Designing a nanobody against an S-adenosyl-L-methionine methyltransferase

The target is an S-adenosyl-L-methionine methyltransferase from Alphaproteobacteria.

Target sequence: MSRLDSAIRRLQAQRACLNAAAEAVADRPGVVFELGLGNGRTYDHLRESCAGREIFVFERQVAAHPDCVPDDAHLYLGDVLETLPQAAERFAGQVALLHADIGTGDAARNARLAGAIQPFLPHLLVPGGIAVTDQEMPWPDAEQVALPDGVAPGRYFLYRRVSD

Starting nanobody, numbered sequentially rather than by an antibody scheme: QVQLVESGGGLVQPGGSLRLSCVDSRSSSNIYAKNWYRQAPGKERELVAALYRNGFALYADSVKGRFTISRDNAKNTVYLQMRDLKPEDTAVYYCNLFDVDAEGDDPWGQGTQVTVSS

The predicted pose of the binder on its target:
């Protein structure tokens, strides 16, 4: 498998997971949280798949094309463990879909960071809301949602907040 | 070397109270989260409480309203005040700090035993 084929497969899997989550929450109230902007690719996709929802982006350093950068009112600039607590008071129980793309080349640090973010998921999500994550982030009552057809396990995770 | 020293555990009757302490000797200003975990025999380690840099606190549902996490920055200490203790709270309690500059996984310390029994 070429590096190009691997990249296409990864992007297709990411899109499939985001589409499935957006569809699954379509009848729920709430905003979207995008943890990680990167080049803006998934934020841009979420603007289409979750049209009509406000999207708040959390990023340390903006490097995306200007057309894929939210305005200041929708951007939390800084380390996610500094900015996510700031948002949590305002958005408790108000997030329909949370996407987390936080992984780096350091698996142990990824796991530590995922563990620090995980407590926010049940606090932020609406009942029936979904987290799409690139790291394992289960909480005691989380429903692990089945991956879409064609998505290999182990790279993407879908969790639903069960009702109160 | 990073040193986390948990203390304050012990044997207590149901309905009693304990205050756990965790002293951090590290001088890093990049500690973004301070956490208490617990592990009962035969169970996985679980988060009990988290305290973030801005003072925001999160609690596991099983302890909400009974436990309070706090800090004393002058003493480099994080506390877990436990009230209305139940047999289900019996576990080894560990503190953990998230240092944004740390590489890899931090080792867990010995913890402090809390036993709730009549």
């Amino acid at each position: 498998m070429s590096r190009l084929d691997s990249a296409i497969r990864r992007l297709q899997a990411q899109r499939a997971c985001l589409n499935a989550a957006a569809e699954a929450v379509a009848d729920r109230p709430g905003v979207v949280f995008e943890l990680g902007l990167g080049n803006g690719r998934t934020y841009d996709h979420l603007r289409e798949s979750c049209a009509g929802r406000e999207i708040f982006v959390f990023e340390r350093q903006v490097a995306a094309h200007p057309d894929c950068v939210p305005d200041d009112a929708h951007l939390y600039l800084g380390d996610v463990l500094e900015t996510l607590p700031q948002a949590a008071e305002r958005f408790a129980g108000q997030v329909a879909l949370l996407h987390a793309d936080i992984g780096t080349g350091d698996a142990a640090r990824n796991a530590r960071l995922a563990g620090a973010i995980q407590p926010f998921l049940p606090h932020l999500l609406v009942p029936g809301g979904i987290a799409v994550t690139d790291q394992e982030m289960p909480w005691p009552d989380a429903e692990q949602v089945a991956l879409p057809d064609g998505v290999a396990p182990g790279r993407y995770f879908l969790y639903r907040r069960v009702s109160d | 070397q990073v040193q986390l020293v948990e203390s304050g555990g012990g044997l207590v009757q149901p309905g009693g109270s304990l205050r756990l302490s965790c002293v951090d000797s590290r001088s890093s200003s990049n500690i973004y989260a301070k956490n208490w975990y617990r592990q009962a025999p035969g169970k996985e380690r679980e988060l009990v409480a988290a305290l973030y840099r801005n003072g925001f606190a999160l609690y596991a549902d099983s302890v909400k309203g009974r436990f309070t996490i706090s800090r004393d920055n002058a003493k480099n200490t994080v506390y877990l005040q436990m009230r209305d203790l139940k047999p289900e709270d019996t576990a080894v309690y560990y503190c953990n700090l998230f240092d944004v500059d740390a590489e890899g996984d931090d080792p867990w310390g010995q913890g402090t035993q809390v036993t709730v029994s009549s």

Every structure and binding outcome here comes from prediction, and nothing has been measured.

The first design mutates the binder's tyrosine 52 to phenylalanine, leucine 58 to phenylalanine and glycine 104 to alanine. In CDR2, Tyr52 rests on the target's Pro85 and Phe120 and hydrogen bonds to the Ala116 backbone, while Leu58 lies against target Pro119, Phe120 and His123. In CDR3, the Gly104 backbone hydrogen bonds to target Arg112. The design ranks far lower than its parent, the starting nanobody, and has no reliable pose. The missing hydroxyl or the added bulk could be responsible.

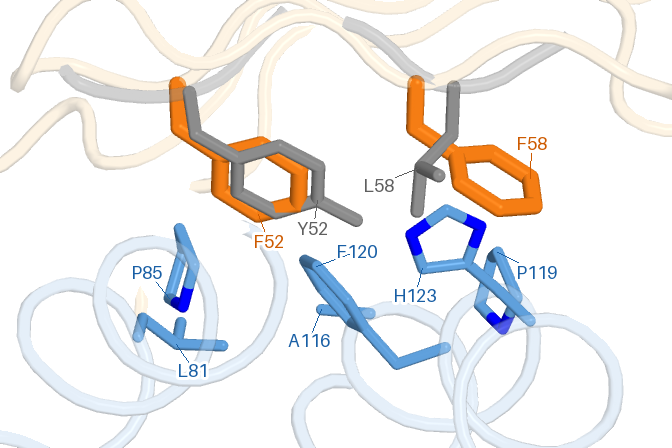
Tyrosine 52 and leucine 58 to phenylalanine near target Pro85, Pro119 and Phe120, with old side chains gray, new ones orange and target residues blue. These views use one predicted model apiece and draw its polar contacts as dashes; the text follows the consensus of the predictions, so the two can differ.

Tyrosine 52 to phenylalanine is next paired with phenylalanine 56 to tyrosine. The Phe56 ring, also in CDR2, touches the target's Pro85, Ala88, Glu89, Phe120 and His123. The pair is predicted to be deleterious, and the docking is uncertain. One ring loses a hydroxyl and the other gains one, so either may be at fault.

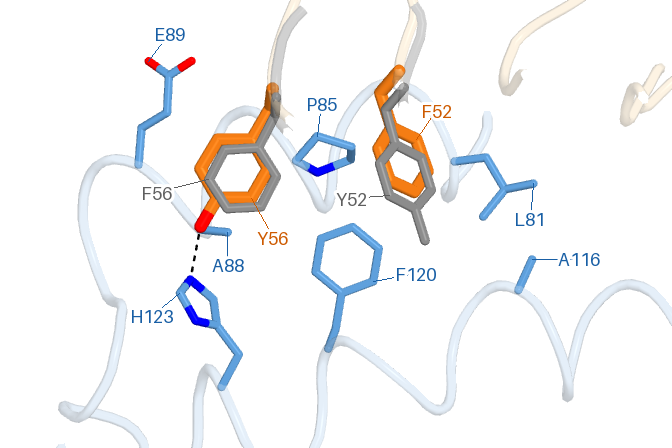
Phenylalanine 56 to tyrosine and tyrosine 52 to phenylalanine, with target Pro85, Glu89 and Phe120.

In CDR3, phenylalanine 98 to arginine replaces a ring lying against the target's Leu81, Arg112 and Leu113. The mutation is predicted to be roughly neutral and is not kept. Arg98 puts a like charge near target Arg112, and the binder loses the Tyr52 hydrogen bond and the Tyr32 contacts with target Asp79 and Glu82. A new salt bridge from binder Asp105 to Arg112 may compensate.

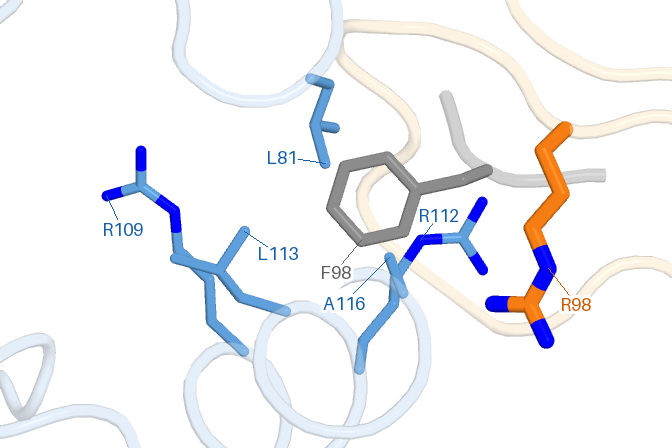
Phenylalanine 98 to arginine, with target Leu81, Arg112 and Leu113.

Another design combines arginine 53 to asparagine with phenylalanine 98 to tryptophan. Arg53, in CDR2, forms a salt bridge with target Glu82, and Phe98 has the contacts just described. This design is far inferior by the score and cannot be placed with confidence. Losing the charge pair could matter, as could fitting a wider ring beside target Leu81.

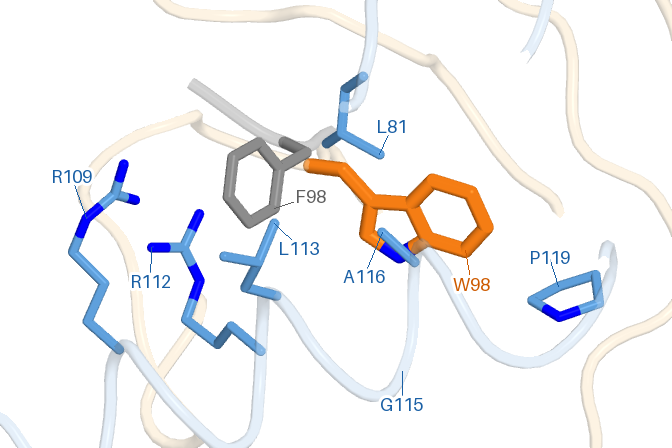
Phenylalanine 98 to tryptophan, overlaid on the parent's pose, with target Leu81, Arg112 and Leu113.

Leucine 58 to histidine comes with glycine 104 to glutamate and aspartate 105 to glutamine. Leu58 covers the target's Pro119, Phe120 and His123, while the Gly104 backbone bonds to target Arg112 and Asp105 grazes Ala108 and Arg112. The mutations are predicted to destabilize the complex greatly, leaving no dependable pose. A polar histidine may suit that largely hydrophobic patch poorly, though the CDR3 changes could also contribute.

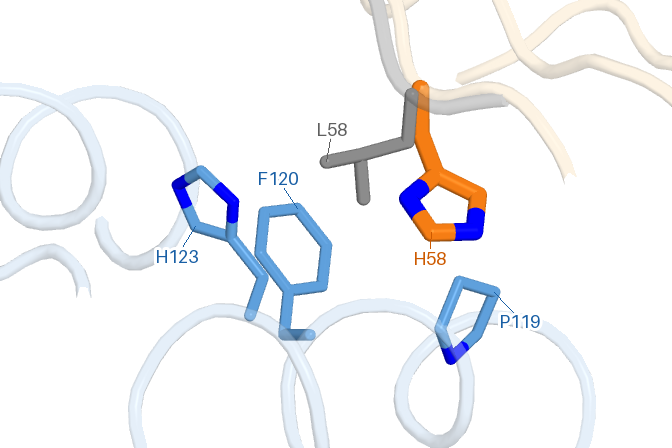
Leucine 58 to histidine, overlaid on the parent's pose, with target Pro119, Phe120 and His123.

In CDR1, the mutation is tyrosine 32 to arginine. The tyrosine lies against the target's Asp79, Leu81 and Glu82. This design ranks far higher and becomes the parent. Arg32 forms salt bridges with Asp79 and Glu82 while still touching Leu81. Arginine probably suits this spot because its aliphatic stem can cover the leucine while its positive tip meets the carboxylates. The gain comes despite the loss of the hydrogen bonds from binder Tyr52 and Gly104.

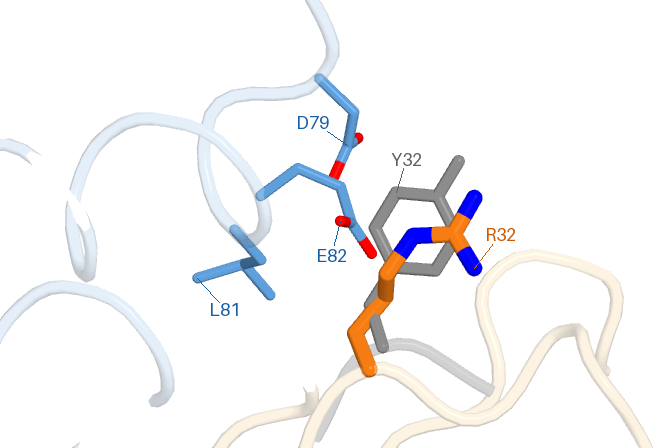
Tyrosine 32 to arginine, with target Asp79, Leu81 and Glu82.

On this parent, arginine 53 to asparagine is joined by glycine 104 to aspartate. Arg53 still pairs with target Glu82, and Gly104 now only brushes target Arg112. The combination is predicted to be beneficial, and both mutations are carried forward. Asn53 hydrogen bonds to Glu82, Asp104 stays peripheral, and binder Asp105 gains a salt bridge to Arg112. With Arg32 already engaging Glu82, a neutral partner may suffice at 53, and extra negative charge may suit the surroundings of Arg112. Neither mutation is tested alone.

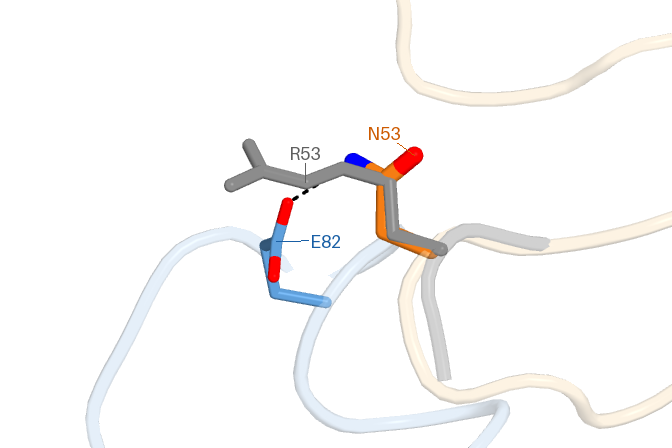
Arginine 53 to asparagine, with target Glu82.

The next design carries tyrosine 52 to asparagine, leucine 58 to arginine and valine 100 to leucine. Tyr52 and Leu58 both touch target Phe120, and the backbone of Val100, in CDR3, hydrogen bonds to target Arg109. It ranks far below the parent, with no trustworthy pose. Putting polar and charged side chains on the hydrophobic patch is a plausible cause.

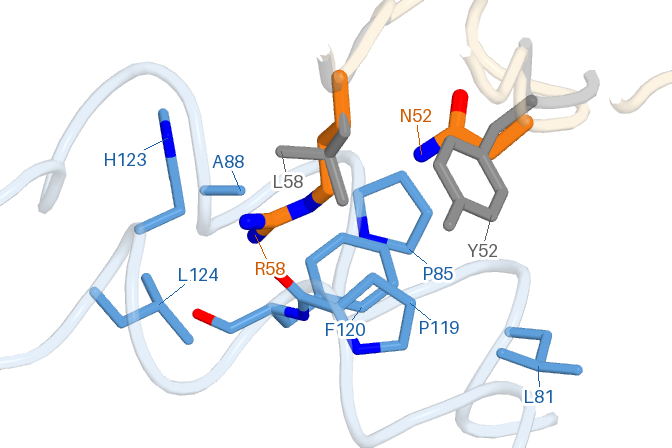
Leucine 58 to arginine and tyrosine 52 to asparagine, overlaid on the parent's pose, with target Pro85, Pro119 and Phe120.

Asparagine 53 to proline is tried with phenylalanine 98 to valine and aspartate 104 to phenylalanine. In the parent, Asn53 bonds to target Glu82, Phe98 touches target Leu81, Arg112 and Ala116, and Asp104 skims Arg112. The set is predicted to be strongly deleterious, and its binding mode is unresolved. Proline cannot donate a hydrogen bond, valine has less reach than phenylalanine, and position 104 loses its charge, so several explanations are possible.

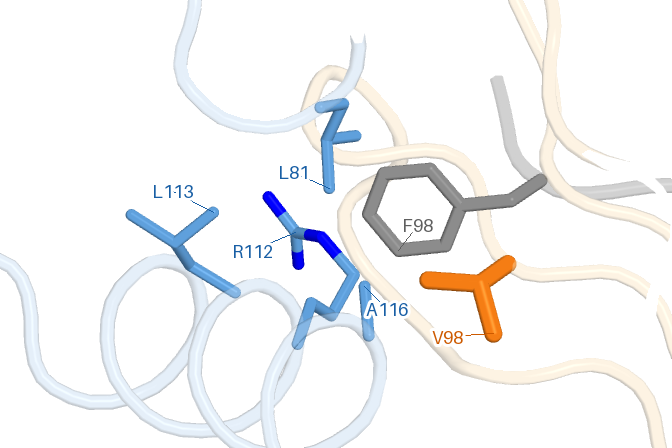
Phenylalanine 98 to valine, with target Leu81, Arg112 and Ala116.

Alanine 102 to leucine changes a CDR3 residue whose backbone hydrogen bonds to target Arg112. By the score, the result is far inferior. Leu102 keeps that bond and adds packing on the target's Leu81, Arg112 and Leu113, but Arg112 loses its contact with binder Phe98 and its hydrogen bond with the binder's Asp99 backbone. The larger side chain seems to displace its neighbors, showing that new contacts can cost more than they bring.

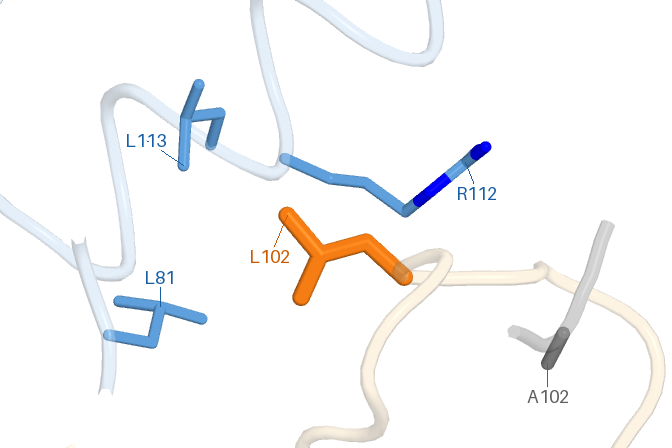
Alanine 102 to leucine, with the parent overlaid on the new pose, beside target Leu81, Arg112 and Leu113.

Tyrosine 52 to phenylalanine now accompanies phenylalanine 56 to methionine. Both original rings touch the target's Pro85 and Phe120, and Phe56 also reaches Ala88, Glu89 and His123. Considerable destabilization of the complex is predicted. Phe52 keeps the tyrosine's packing, while Met56 loses Glu89. Binder Asn54 gains a hydrogen bond to Glu89 and Phe98 reaches target Leu113, but Asp99 and Asp105 let go of target Arg112. That loss in CDR3 may matter as much as the local changes.

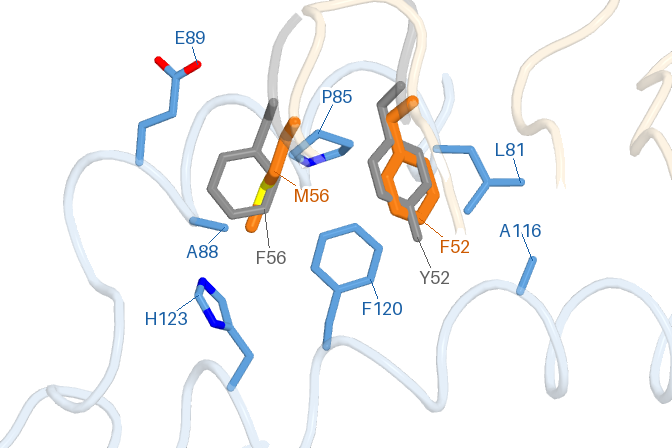
Phenylalanine 56 to methionine and tyrosine 52 to phenylalanine, with target Pro85, Glu89 and Phe120.

Arginine 32 to tyrosine restores the starting residue in place of one that bridges the target's Asp79 and Glu82 and touches Leu81. This design ranks much lower. Tyr32 packs against Leu81 and Glu82 but cannot form salt bridges. Binder Val100 gains contacts with target Leu81 and Leu113, and binder Asp101 pairs with target Arg109, evidently without making up the loss. The comparison in both directions supports a positive charge at 32.

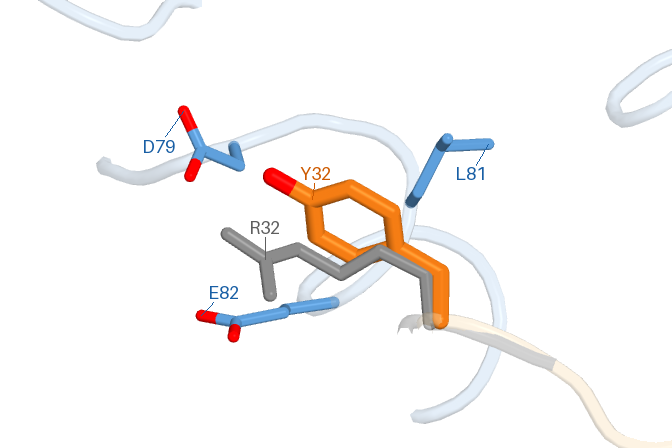
Arginine 32 to tyrosine, with target Asp79, Leu81 and Glu82.

Alanine 33 to serine, in CDR1, is combined with aspartate 101 to asparagine and glutamate 103 to serine, in CDR3. Ala33 and Asp101 have no consistent target contact, and Glu103 only grazes target Arg112. The design is superior by the score and becomes the parent. Ser33 still makes no lasting contact, Asn101 and Ser103 lightly touch target Arg109 and Arg112 respectively, and binder Arg32 adds packing on target Asp79. These small shifts do not clearly explain the gain or single out a mutation.

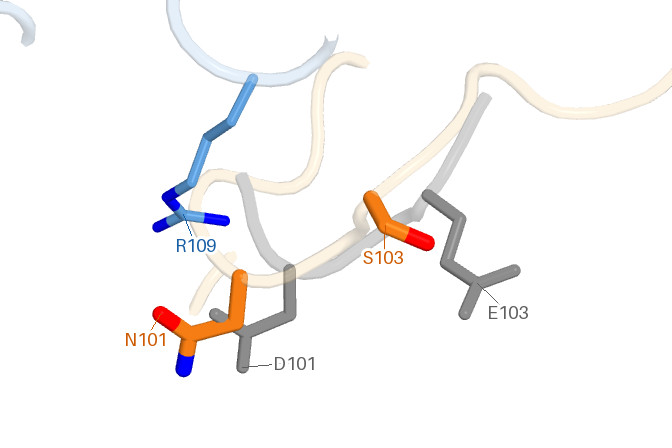
Glutamate 103 to serine and aspartate 101 to asparagine, with target Arg109.

Tyrosine 52 to tryptophan and leucine 58 to methionine alter the residues covering the target's Pro85, Pro119, Phe120 and His123. The design ranks lower than the parent. Trp52 keeps the tyrosine's contacts, but Met58 no longer reaches His123. Both replacements are hydrophobic, which suggests that shape also counts on this patch.

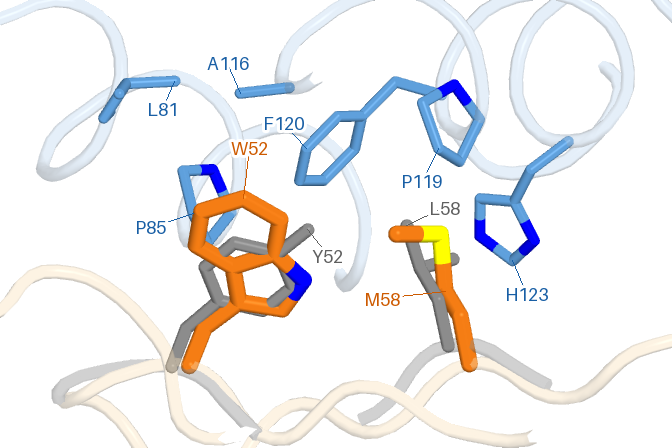
Tyrosine 52 to tryptophan and leucine 58 to methionine, with target Pro85, Phe120 and His123.

At the same positions, flanking target Phe120, another design has tyrosine 52 to asparagine and leucine 58 to phenylalanine. It is predicted to be highly deleterious, and no convincing pose emerges. Asparagine may leave target Pro85 and Phe120 poorly covered, or the ring at 58 may not fit.

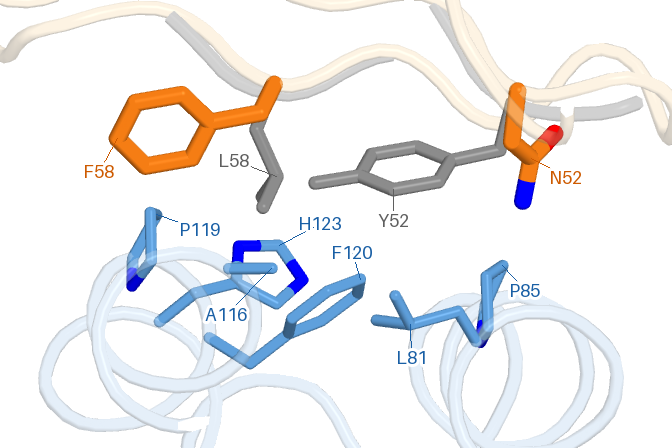
Tyrosine 52 to asparagine and leucine 58 to phenylalanine, overlaid on the parent's pose, with target Pro85, Pro119 and Phe120.

Asparagine 54 to glutamine, phenylalanine 56 to isoleucine and serine 103 to threonine are made together. Asn54, in CDR2, touches target Pro85, Phe56 spans the surface from there to His123, and Ser103 brushes target Arg112. The design falls far below the parent in rank and lacks a reliable pose. Branched isoleucine may be unable to replace a broad, flat ring, although the other mutations cannot be excluded.

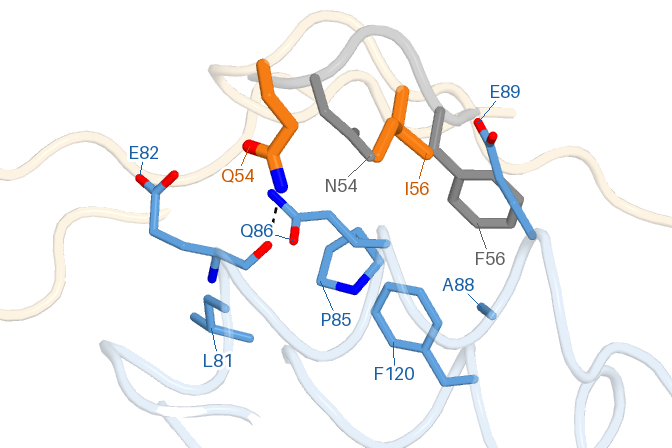
Phenylalanine 56 to isoleucine and asparagine 54 to glutamine, with target Pro85, Glu89 and Phe120.

A further design has asparagine 54 to arginine, phenylalanine 98 to tryptophan and valine 100 to leucine. On the target, Asn54 touches Pro85, Phe98 touches Leu81, Arg112 and Ala116, and the Val100 backbone bonds to Arg109. The mutations are predicted to destabilize the complex severely. Arg54 moves to target Gln86, Trp98 lies against target Ala116 and Pro119, and Leu100 packs on target Leu81 and Leu113 without the backbone bond. The larger side chains appear to rearrange the interface instead of filling it.

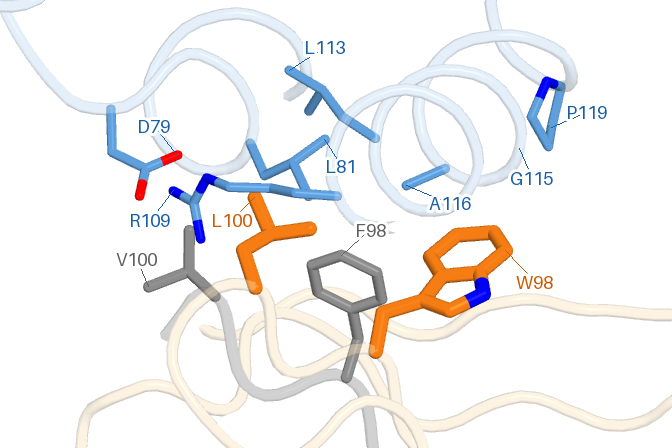
Phenylalanine 98 to tryptophan and valine 100 to leucine, with target Leu81, Leu113 and Pro119.

Tyrosine 52 to arginine is paired with aspartate 104 to leucine. Tyr52 rests on the target's Pro85 and Phe120, and Asp104 sits at the edge of target Arg112. This design is greatly inferior by the score, with uncertain docking. A charge on the hydrophobic patch may be costly, as may removing an acid near Arg112.

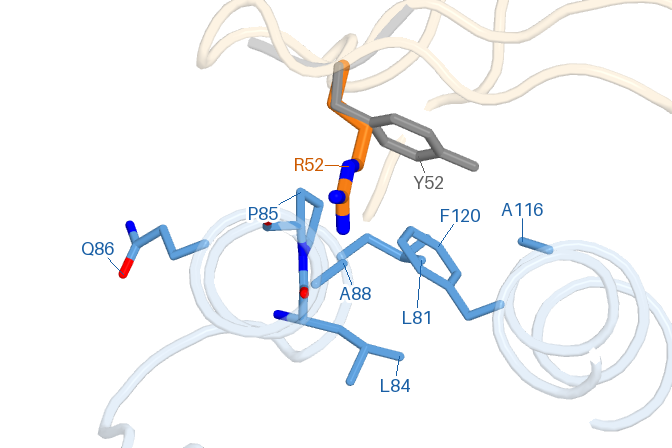
Tyrosine 52 to arginine, overlaid on the parent's pose, with target Leu81, Pro85 and Phe120.

The best design overall carries Arg32, Ser33, Asn53, Asn101, Ser103 and Asp104. It ranks far higher than the starting nanobody, and its interface is predicted with confidence.

Final sequence: QVQLVESGGGLVQPGGSLRLSCVDSRSSSNIRSKNWYRQAPGKERELVAALYNNGFALYADSVKGRFTISRDNAKNTVYLQMRDLKPEDTAVYYCNLFDVNASDDDPWGQGTQVTVSS

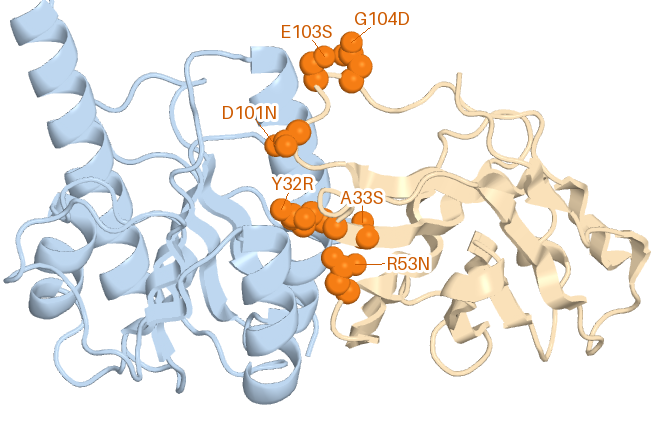
The final complex, with the target pale blue, the binder pale orange and the side chains that differ from the start as orange spheres.

Against this mostly helical site, the predictions most clearly favor arginine at binder position 32, where it pairs with the target's Asp79 and Glu82 and covers Leu81. Beside it, a neutral hydrogen bond donor, Asn53, can also engage Glu82. On the target patch around Pro85, Pro119, Phe120 and His123, they favor keeping the binder's aromatic Tyr52 and Phe56 and aliphatic Leu58, with Asn54 and framework Leu47 at the margins. Every design that changes 52, 56 or 58 ranks lower, even with similar side chains, although none of those mutations is tested alone.

In CDR3, the favored arrangement offers the backbones of Asp99, Val100 and Ala102 to the target's Arg109 and Arg112, with Asp105 supplying a salt bridge to Arg112. Phe98 covers target Leu81, though arginine there is about neutral in the starting nanobody. The predictions argue against losing the charge at 32 or enlarging Ala102 to leucine and, less directly, against extra bulk at 98 and 100 or small polar or charged replacements at 52 and 58.